Mutations in a nanobody designed against an XRE family transcriptional regulator

The target was an XRE family transcriptional regulator, modelled as this sequence: MKFATWLRRKRESLSYTQAFVAKNLGVTRQAIVRWENANTRPNYEMLLRLLDFYGCSNDEILEFLNTIRI

The starting nanobody, numbered sequentially along its chain, was: QVQLQESGGGLVQAGGSLRLSCAASGGDDPLILMAWFRQAPGKAREFAAGIHVKAGRTDYEDSVKGRFTISRDNAKNTMYLQMNSLKPEDTAVYYCAALTVGRFMRLGSEDTYNYWGKGTQVTVSS

Structure prediction before any mutation:
């Protein structure tokens, strides 16, 4: 659940729509919705592309990883 | 379509400074990335510095780290490259590049960018 909220907040901080992100990653808008609602999870390769697309720094990637650590 | 206009190039003595500008205009799609590439005589064009427009993350080629600073004025859709402590090996044509909508690649990869300026000459004399 924490990772889904983190992804949504990161997208919103950039003022990107779900449709814009989906277009640039080659996925459906509904895939973005499902990730941000914790209904499904992106696979490892898609997650890396998503974090790079959002321009995440190394520190932000560590912050993200800590959201999925117990 | 996006149009990119560089300015600020010129002749400068070693140890000096220049500030390059790249104004982006046109196109309906948001800018995702902007970057400076440079091509020295007889060499391949290479990445110098880049910025993720919304996130503000920057990255630099190792040979320019600490001397060059990329920045952006979002209100003016203009990217800058502040070049300090210039060396003769910095002599090159400097190209502005941008990515809008498209398949995302790496910040430092030339193939990432779908728009290019005409370039501006920077010459650093010894």
């Amino acid at each position: 659940m924490k990772f889904a909220t983190w992804l949504r907040r990161k997208r919103e901080s950039l003022s990107y729509t779900q449709a814009f992100v989906a277009k640039n990653l080659g996925v459906t808008r509904q895939a973005i919705v499902r990730w941000e609602n914790a209904n499904t999870r992106p696979n490892y390769e898609m997650l890396l592309r998503l974090l790079d697309f959002y321009g995440c720094s190394n520190d932000e990637i560590l912050e993200f990883l800590n959201t999925i650590r117990i | 379509q996006v149009q990119l206009q560089e300015s600020g190039g010129g002749l400068v003595q070693a140890g000096g400074s220049l500030r390059l500008s790249c104004a982006a205009s046109g196109g309906d799609d948001p800018l995702i990335l902007m970057a400076w590439f440079r091509q020295a005589p007889g060499k391949a064009r290479e990445f110098a510095a880049g910025i993720h427009v919304k996130a503000g993350r920057t990255d630099y080629e190792d040979s320019v780290k600490g001397r060059f600073t990329i920045s952006r004025d979002n209100a003016k859709n203009t990217m800058y490259l502040q070049m300090n402590s210039l060396k003769p090996e910095d002599t090159a044509v400097y190209y502005c590049a941008a990515l809008t909508v498209g398949r995302f690649m790496r910040l430092g990869s030339e193939d990432t960018y779908n728009y290019w300026g005409k370039g501006t000459q920077v010459t650093v004399s010894s």

Structures and outcomes were computed rather than measured, so every statement about binding rests on a prediction.

Trial 1 introduced R103K into CDR3 of the starting design, which served as the reference. The arginine had only grazed target N24. Predicted binding was essentially unchanged, and the reference was retained. The lysine brushed target N24 and R49, suggesting that one long, positive side chain could stand in for the other.

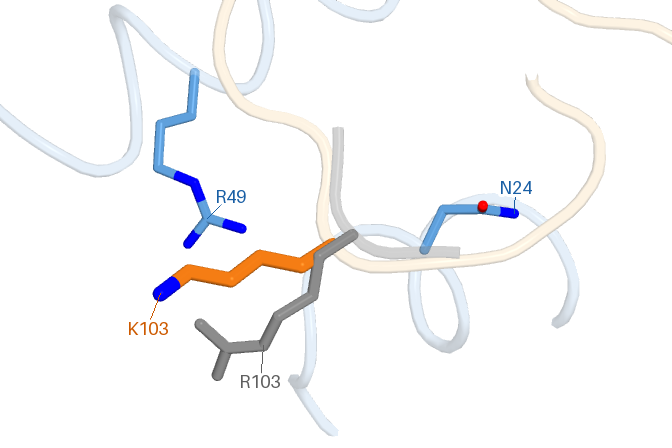
R103K beside target N24 and R49, with the old side chain in gray, the new one in orange and target residues in blue. Throughout, dashed lines are the polar contacts of just the one model drawn; some don't hold up in repeat predictions, and the text doesn't count them.

Trial 2 tested I32N+K54V. In the reference, I32 of CDR1 lay against target F20 and F53, and K54 of CDR2 against target Y16. The variant was predicted to bind far worse. It could not be placed reliably on the target. A polar amide may have suited the two aromatic rings poorly, or valine may have been too short to reach Y16.

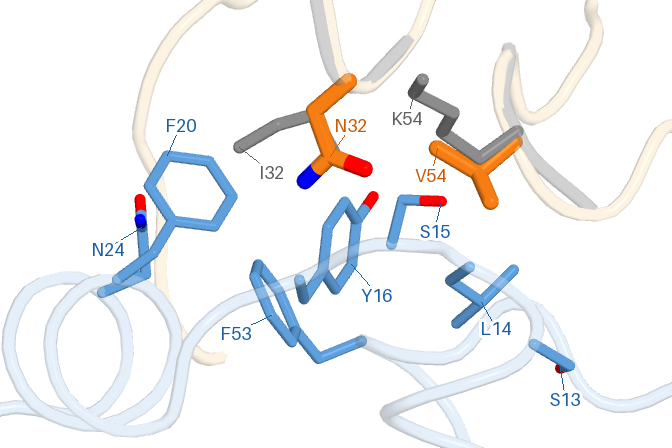
I32N+K54V laid onto the reference pose, with target residues including Y16, F20 and F53.

In trial 3, I32R+G102S replaced the same isoleucine and a CDR3 glycine whose backbone hydrogen-bonded to target N24. This pair came out far behind in the prediction. No dependable pose emerged. Either a charge against the aromatic patch or a side chain that disturbed the glycine's backbone geometry could have been responsible.

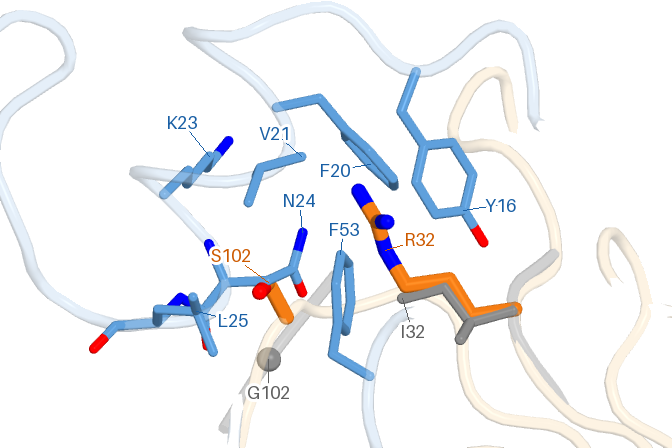
I32R+G102S superimposed on the reference pose, near target F20, K23, N24 and F53.

Trial 4 made the single mutation K54Q, at the lysine resting on target Y16. The variant was about level with the reference in the prediction and was not adopted. Glutamine kept the Y16 contact and added target L14, which suggested that a long, flexible side chain could serve here without a positive charge.

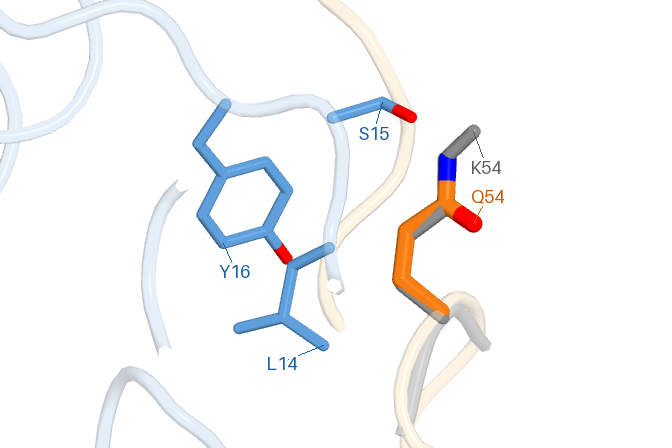
K54Q with target L14, S15 and Y16.

Trial 5 exchanged the same lysine for an aromatic residue, K54F. The mutation was predicted to diminish binding. The pose became uncertain; a rigid ring perhaps fitted beside target Y16 less readily than a flexible chain.

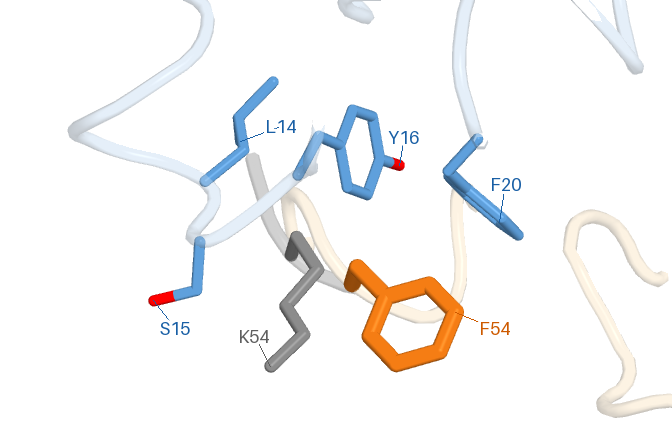
K54F with target L14, S15, Y16 and F20.

In trial 6, A55M lengthened a CDR2 residue that sat against target G55. The variant came out behind in the prediction, with no well-defined pose. Glycine lets a partner approach the main chain closely, and that approach probably left too little room for methionine.

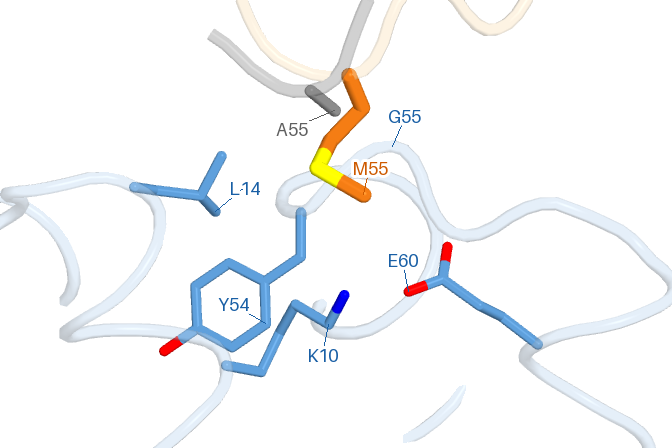
A55M among target K10, L14, Y54, G55 and E60.

Trial 7 tested L107I, at a CDR3 position with no consistent target contact. Predicted binding stayed about the same, and the reference was kept. Isoleucine also stayed clear of the target, as expected for a conservative exchange outside the interface.

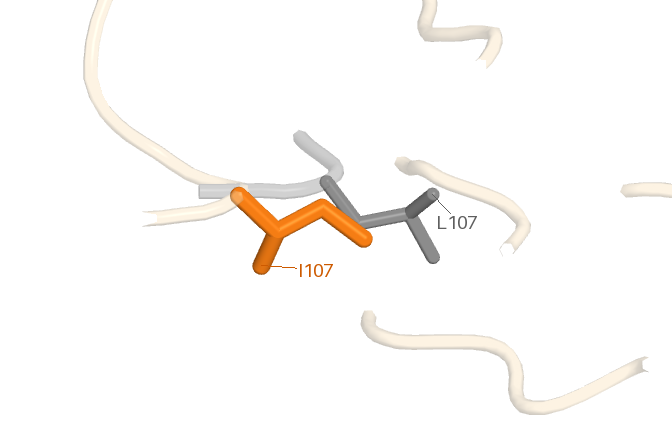
L107I, with no target residue near enough to be drawn.

Trial 8, K54Y+R103Q, changed the binder residues that leaned on target Y16 and skimmed target N24, respectively. The variant was predicted to bind worse. Its placement was unreliable. The result echoed that of phenylalanine at binder position 54, although R103Q could also have contributed.

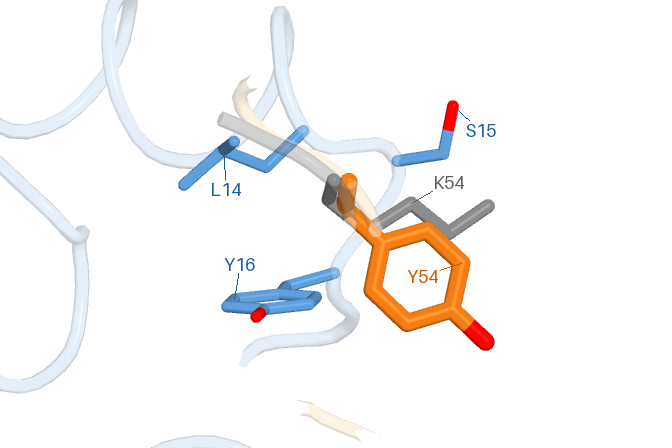
K54Y beside target L14, S15 and Y16.

Trial 9 tested I32T+K54R, replacing the isoleucine on target F20 and F53 and the lysine on target Y16. The pair came out ahead in the prediction and became the reference. Threonine held only F20, while arginine lay along target L14 and Y16 and hydrogen-bonded to the L14 backbone. Elsewhere, binder D29 and V101 gained contact with target F20, binder R57 moved its hydrogen bond from the backbone of target C56 to that of G55, and binder F104 left target D52. Arginine's reach and hydrogen-bond donors offered a plausible explanation, but the two mutations were not separated.

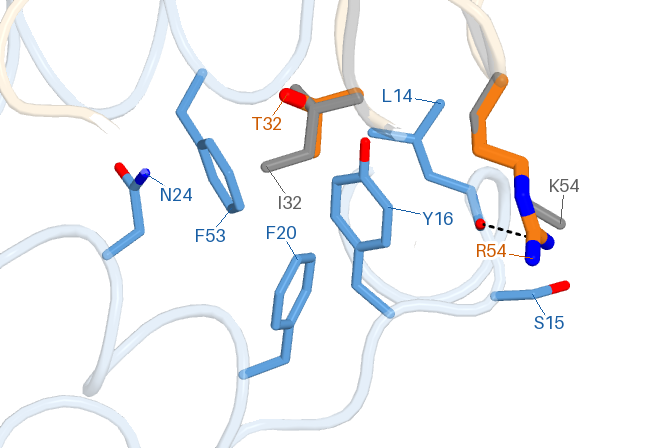
I32T+K54R with target residues including L14, Y16, F20 and F53.

Trial 10 applied A55L+R103Q to the new reference, in which A55 touched target G55 and the backbone of R103 hydrogen-bonded to target R49. The mutations were predicted to diminish binding sharply. No trustworthy pose was found. Crowding by leucine would have agreed with the methionine result, though the glutamine's share was unknown.

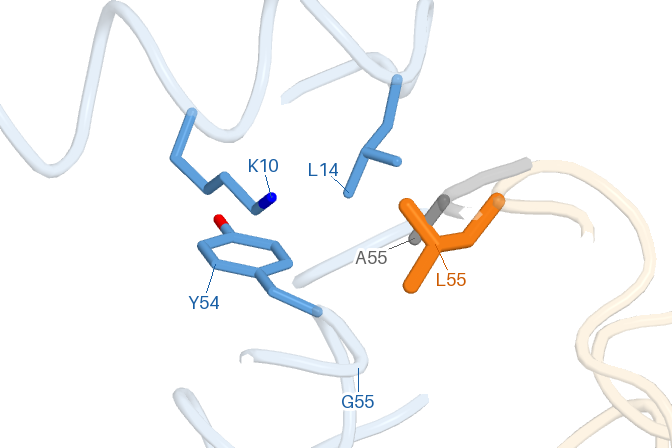
A55L near target K10, L14, Y54 and G55.

In trial 11, R54G removed the side chain that contacted target L14 and Y16 and bonded to the L14 backbone. The variant fell behind in the prediction. Glycine scarcely reached either residue, and binder R57 lost its hydrogen bond to target G55. This supported a contribution from the arginine side chain itself.

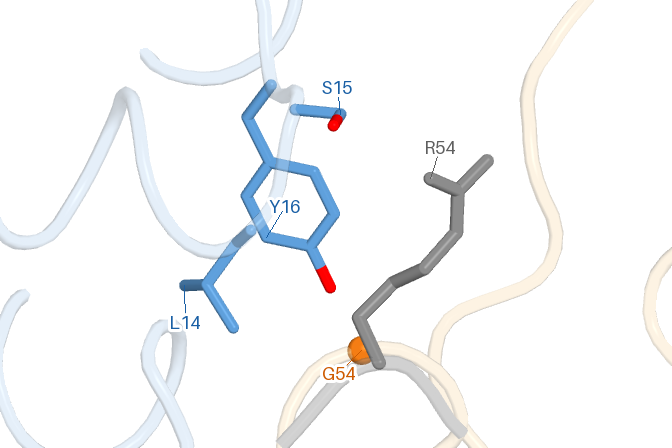
R54G with target L14, S15 and Y16.

Trial 12, R54Y+A55V, replaced that arginine together with the alanine facing target G55. Binding was predicted to be much worse. The complex had no reliable arrangement, possibly because the loss of a flexible hydrogen-bond donor coincided with extra bulk at a tight spot.

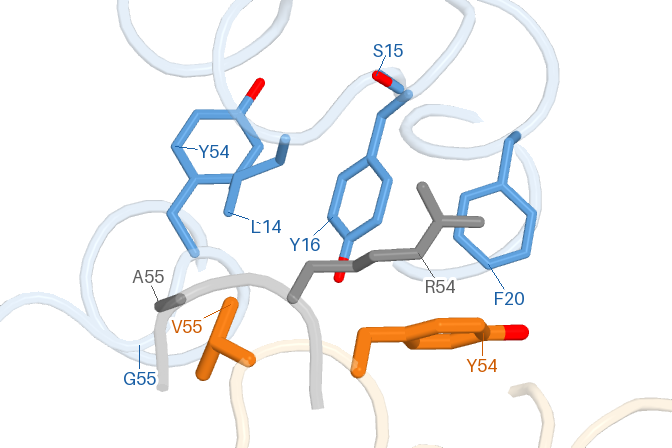
R54Y+A55V near target L14, Y16, Y54 and G55.

Trial 13 tested R103I, at the residue whose backbone bonded to target R49. The variant was predicted to bind worse. Isoleucine made only glancing contact with target N24 and R49, and the hydrogen bond disappeared, as did the one from binder R57 to target G55. Since the R49 bond had used the binder's main chain, a branched side chain may have acted by shifting the loop.

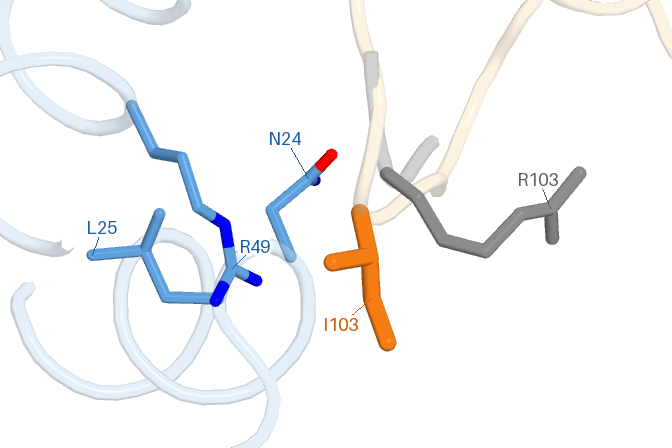
R103I beside target N24, L25 and R49.

In trial 14, R57Q shortened a CDR2 residue that lay over target G55 and S57 and hydrogen-bonded to the G55 backbone. It came out behind in the prediction. Glutamine kept the packing but not the bond, and contacts of binder D29, R54 and V101 with target F20, L14 and N24, respectively, were lost. Arginine's grip on the target backbone may have helped seat all three binder loops.

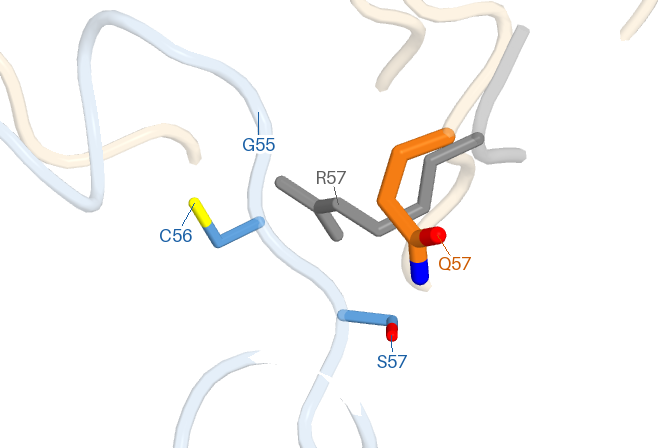
R57Q with target G55, C56 and S57.

Trial 15 made A55V alone, at the alanine against target G55. This mutation was predicted to diminish binding greatly. No convincing pose remained. Valine was thus sufficient for a large predicted loss without R54Y, probably because it branches close to the backbone, where space appeared scarcest.

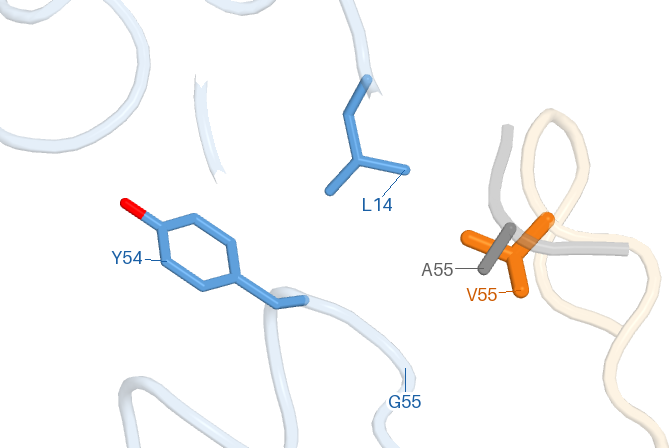
A55V beside target L14, Y54 and G55.

Trial 16 tested H52L in CDR2. The histidine had hydrogen-bonded to the backbone of target F53 and nestled against target Y54 and G55. The variant came out far behind in the prediction and could not be positioned with confidence. A leucine side chain cannot form that bond, and it probably matched the surface less well than the flat ring.

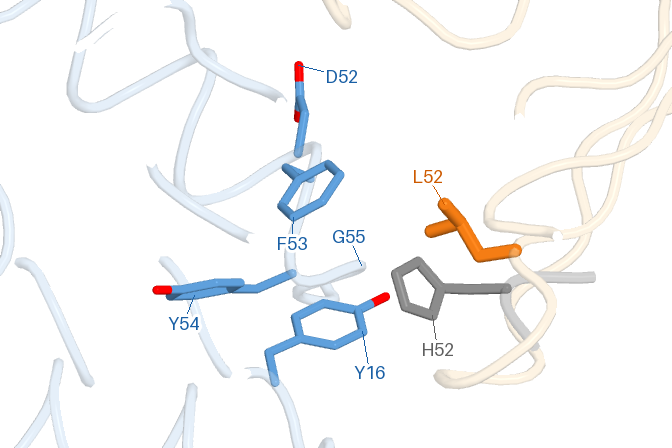
H52L among target Y16, D52, F53, Y54 and G55.

In trial 17, F104N replaced a CDR3 phenylalanine that no longer touched the target consistently. The mutation was predicted to boost binding and was carried into the reference. Asparagine made no lasting contact either, so the contacts did not explain the gain.

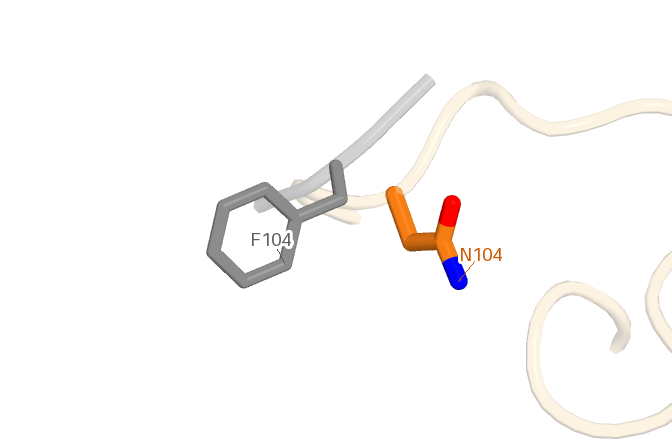
F104N, with no target residue within drawing distance.

Trial 18 introduced T32V, where threonine in the current reference met both target F20 and F53. The variant was predicted to bind better and became the reference. Valine touched the same two rings. It has nearly threonine's shape with a methyl in place of the hydroxyl, so the gain likely reflected a better hydrophobic match.

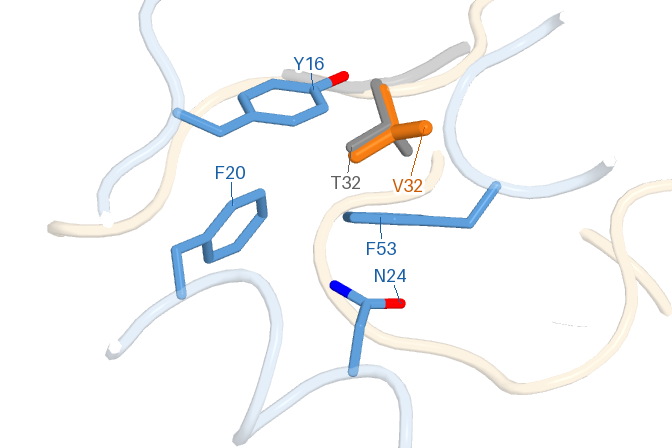
T32V with target Y16, F20, N24 and F53.

Trial 19, A55S, added a hydroxyl to the alanine resting on target G55. The variant came out behind in the prediction. Serine kept the contact and even hydrogen-bonded to the G55 backbone, but that bond perhaps failed to repay the cost of fitting a larger, polar group into a close contact and stripping it of water.

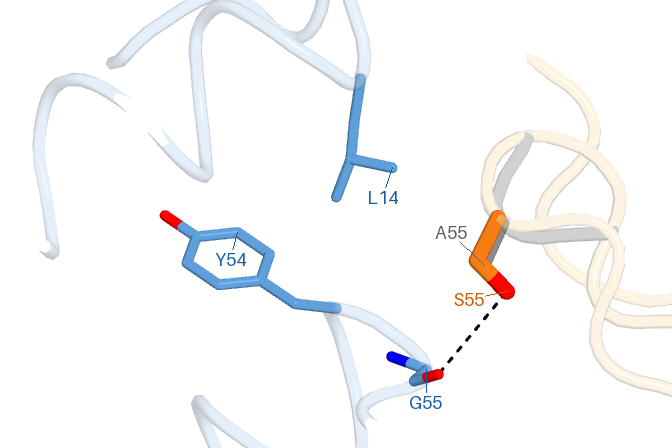
A55S near target L14, Y54 and G55.

The best design overall carried I32V+K54R+F104N relative to the start: QVQLQESGGGLVQAGGSLRLSCAASGGDDPLVLMAWFRQAPGKAREFAAGIHVRAGRTDYEDSVKGRFTISRDNAKNTMYLQMNSLKPEDTAVYYCAALTVGRNMRLGSEDTYNYWGKGTQVTVSS

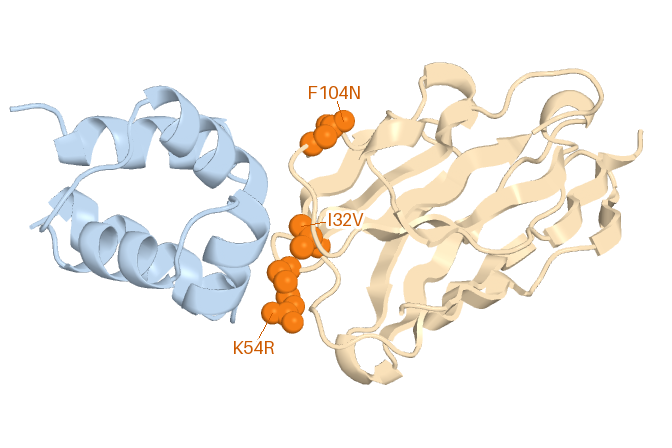
The whole final complex, with the target in pale blue, the binder in pale orange and side chains that differ from the start as orange spheres.

This design was predicted to bind far better than the starting nanobody, although its modelled interface was only moderately confident. In CDR1, D29, P30 and V32 covered target F20, V32 also met target F53, and D29 formed a salt bridge with target K23. In CDR2, H52 hydrogen-bonded to the target backbone at F53 and R54 did so at L14 and S15, while A55 and R57 lay against the target loop from G55 to S57. In CDR3, the backbones of T100 and G102 bonded to target N24, V101 rested on target K23 and N24, and M105 on target D52 and F53.

For this target, the predictions favored a compact hydrophobic side chain at binder position 32, histidine at 52, alanine at 55, and arginines at 54 and 57, long enough to reach the target backbone. Arginine and lysine fared alike at 103, although R103 ended up near the like charge of target R49, and asparagine was preferred to phenylalanine at 104. The predictions disfavored leucine at 52, an aromatic ring or glycine at 54, glutamine at 57, isoleucine at 103 and every enlargement tried at 55. Asparagine or arginine at 32 and serine at 102 also looked unfavorable, but were tested only alongside other mutations.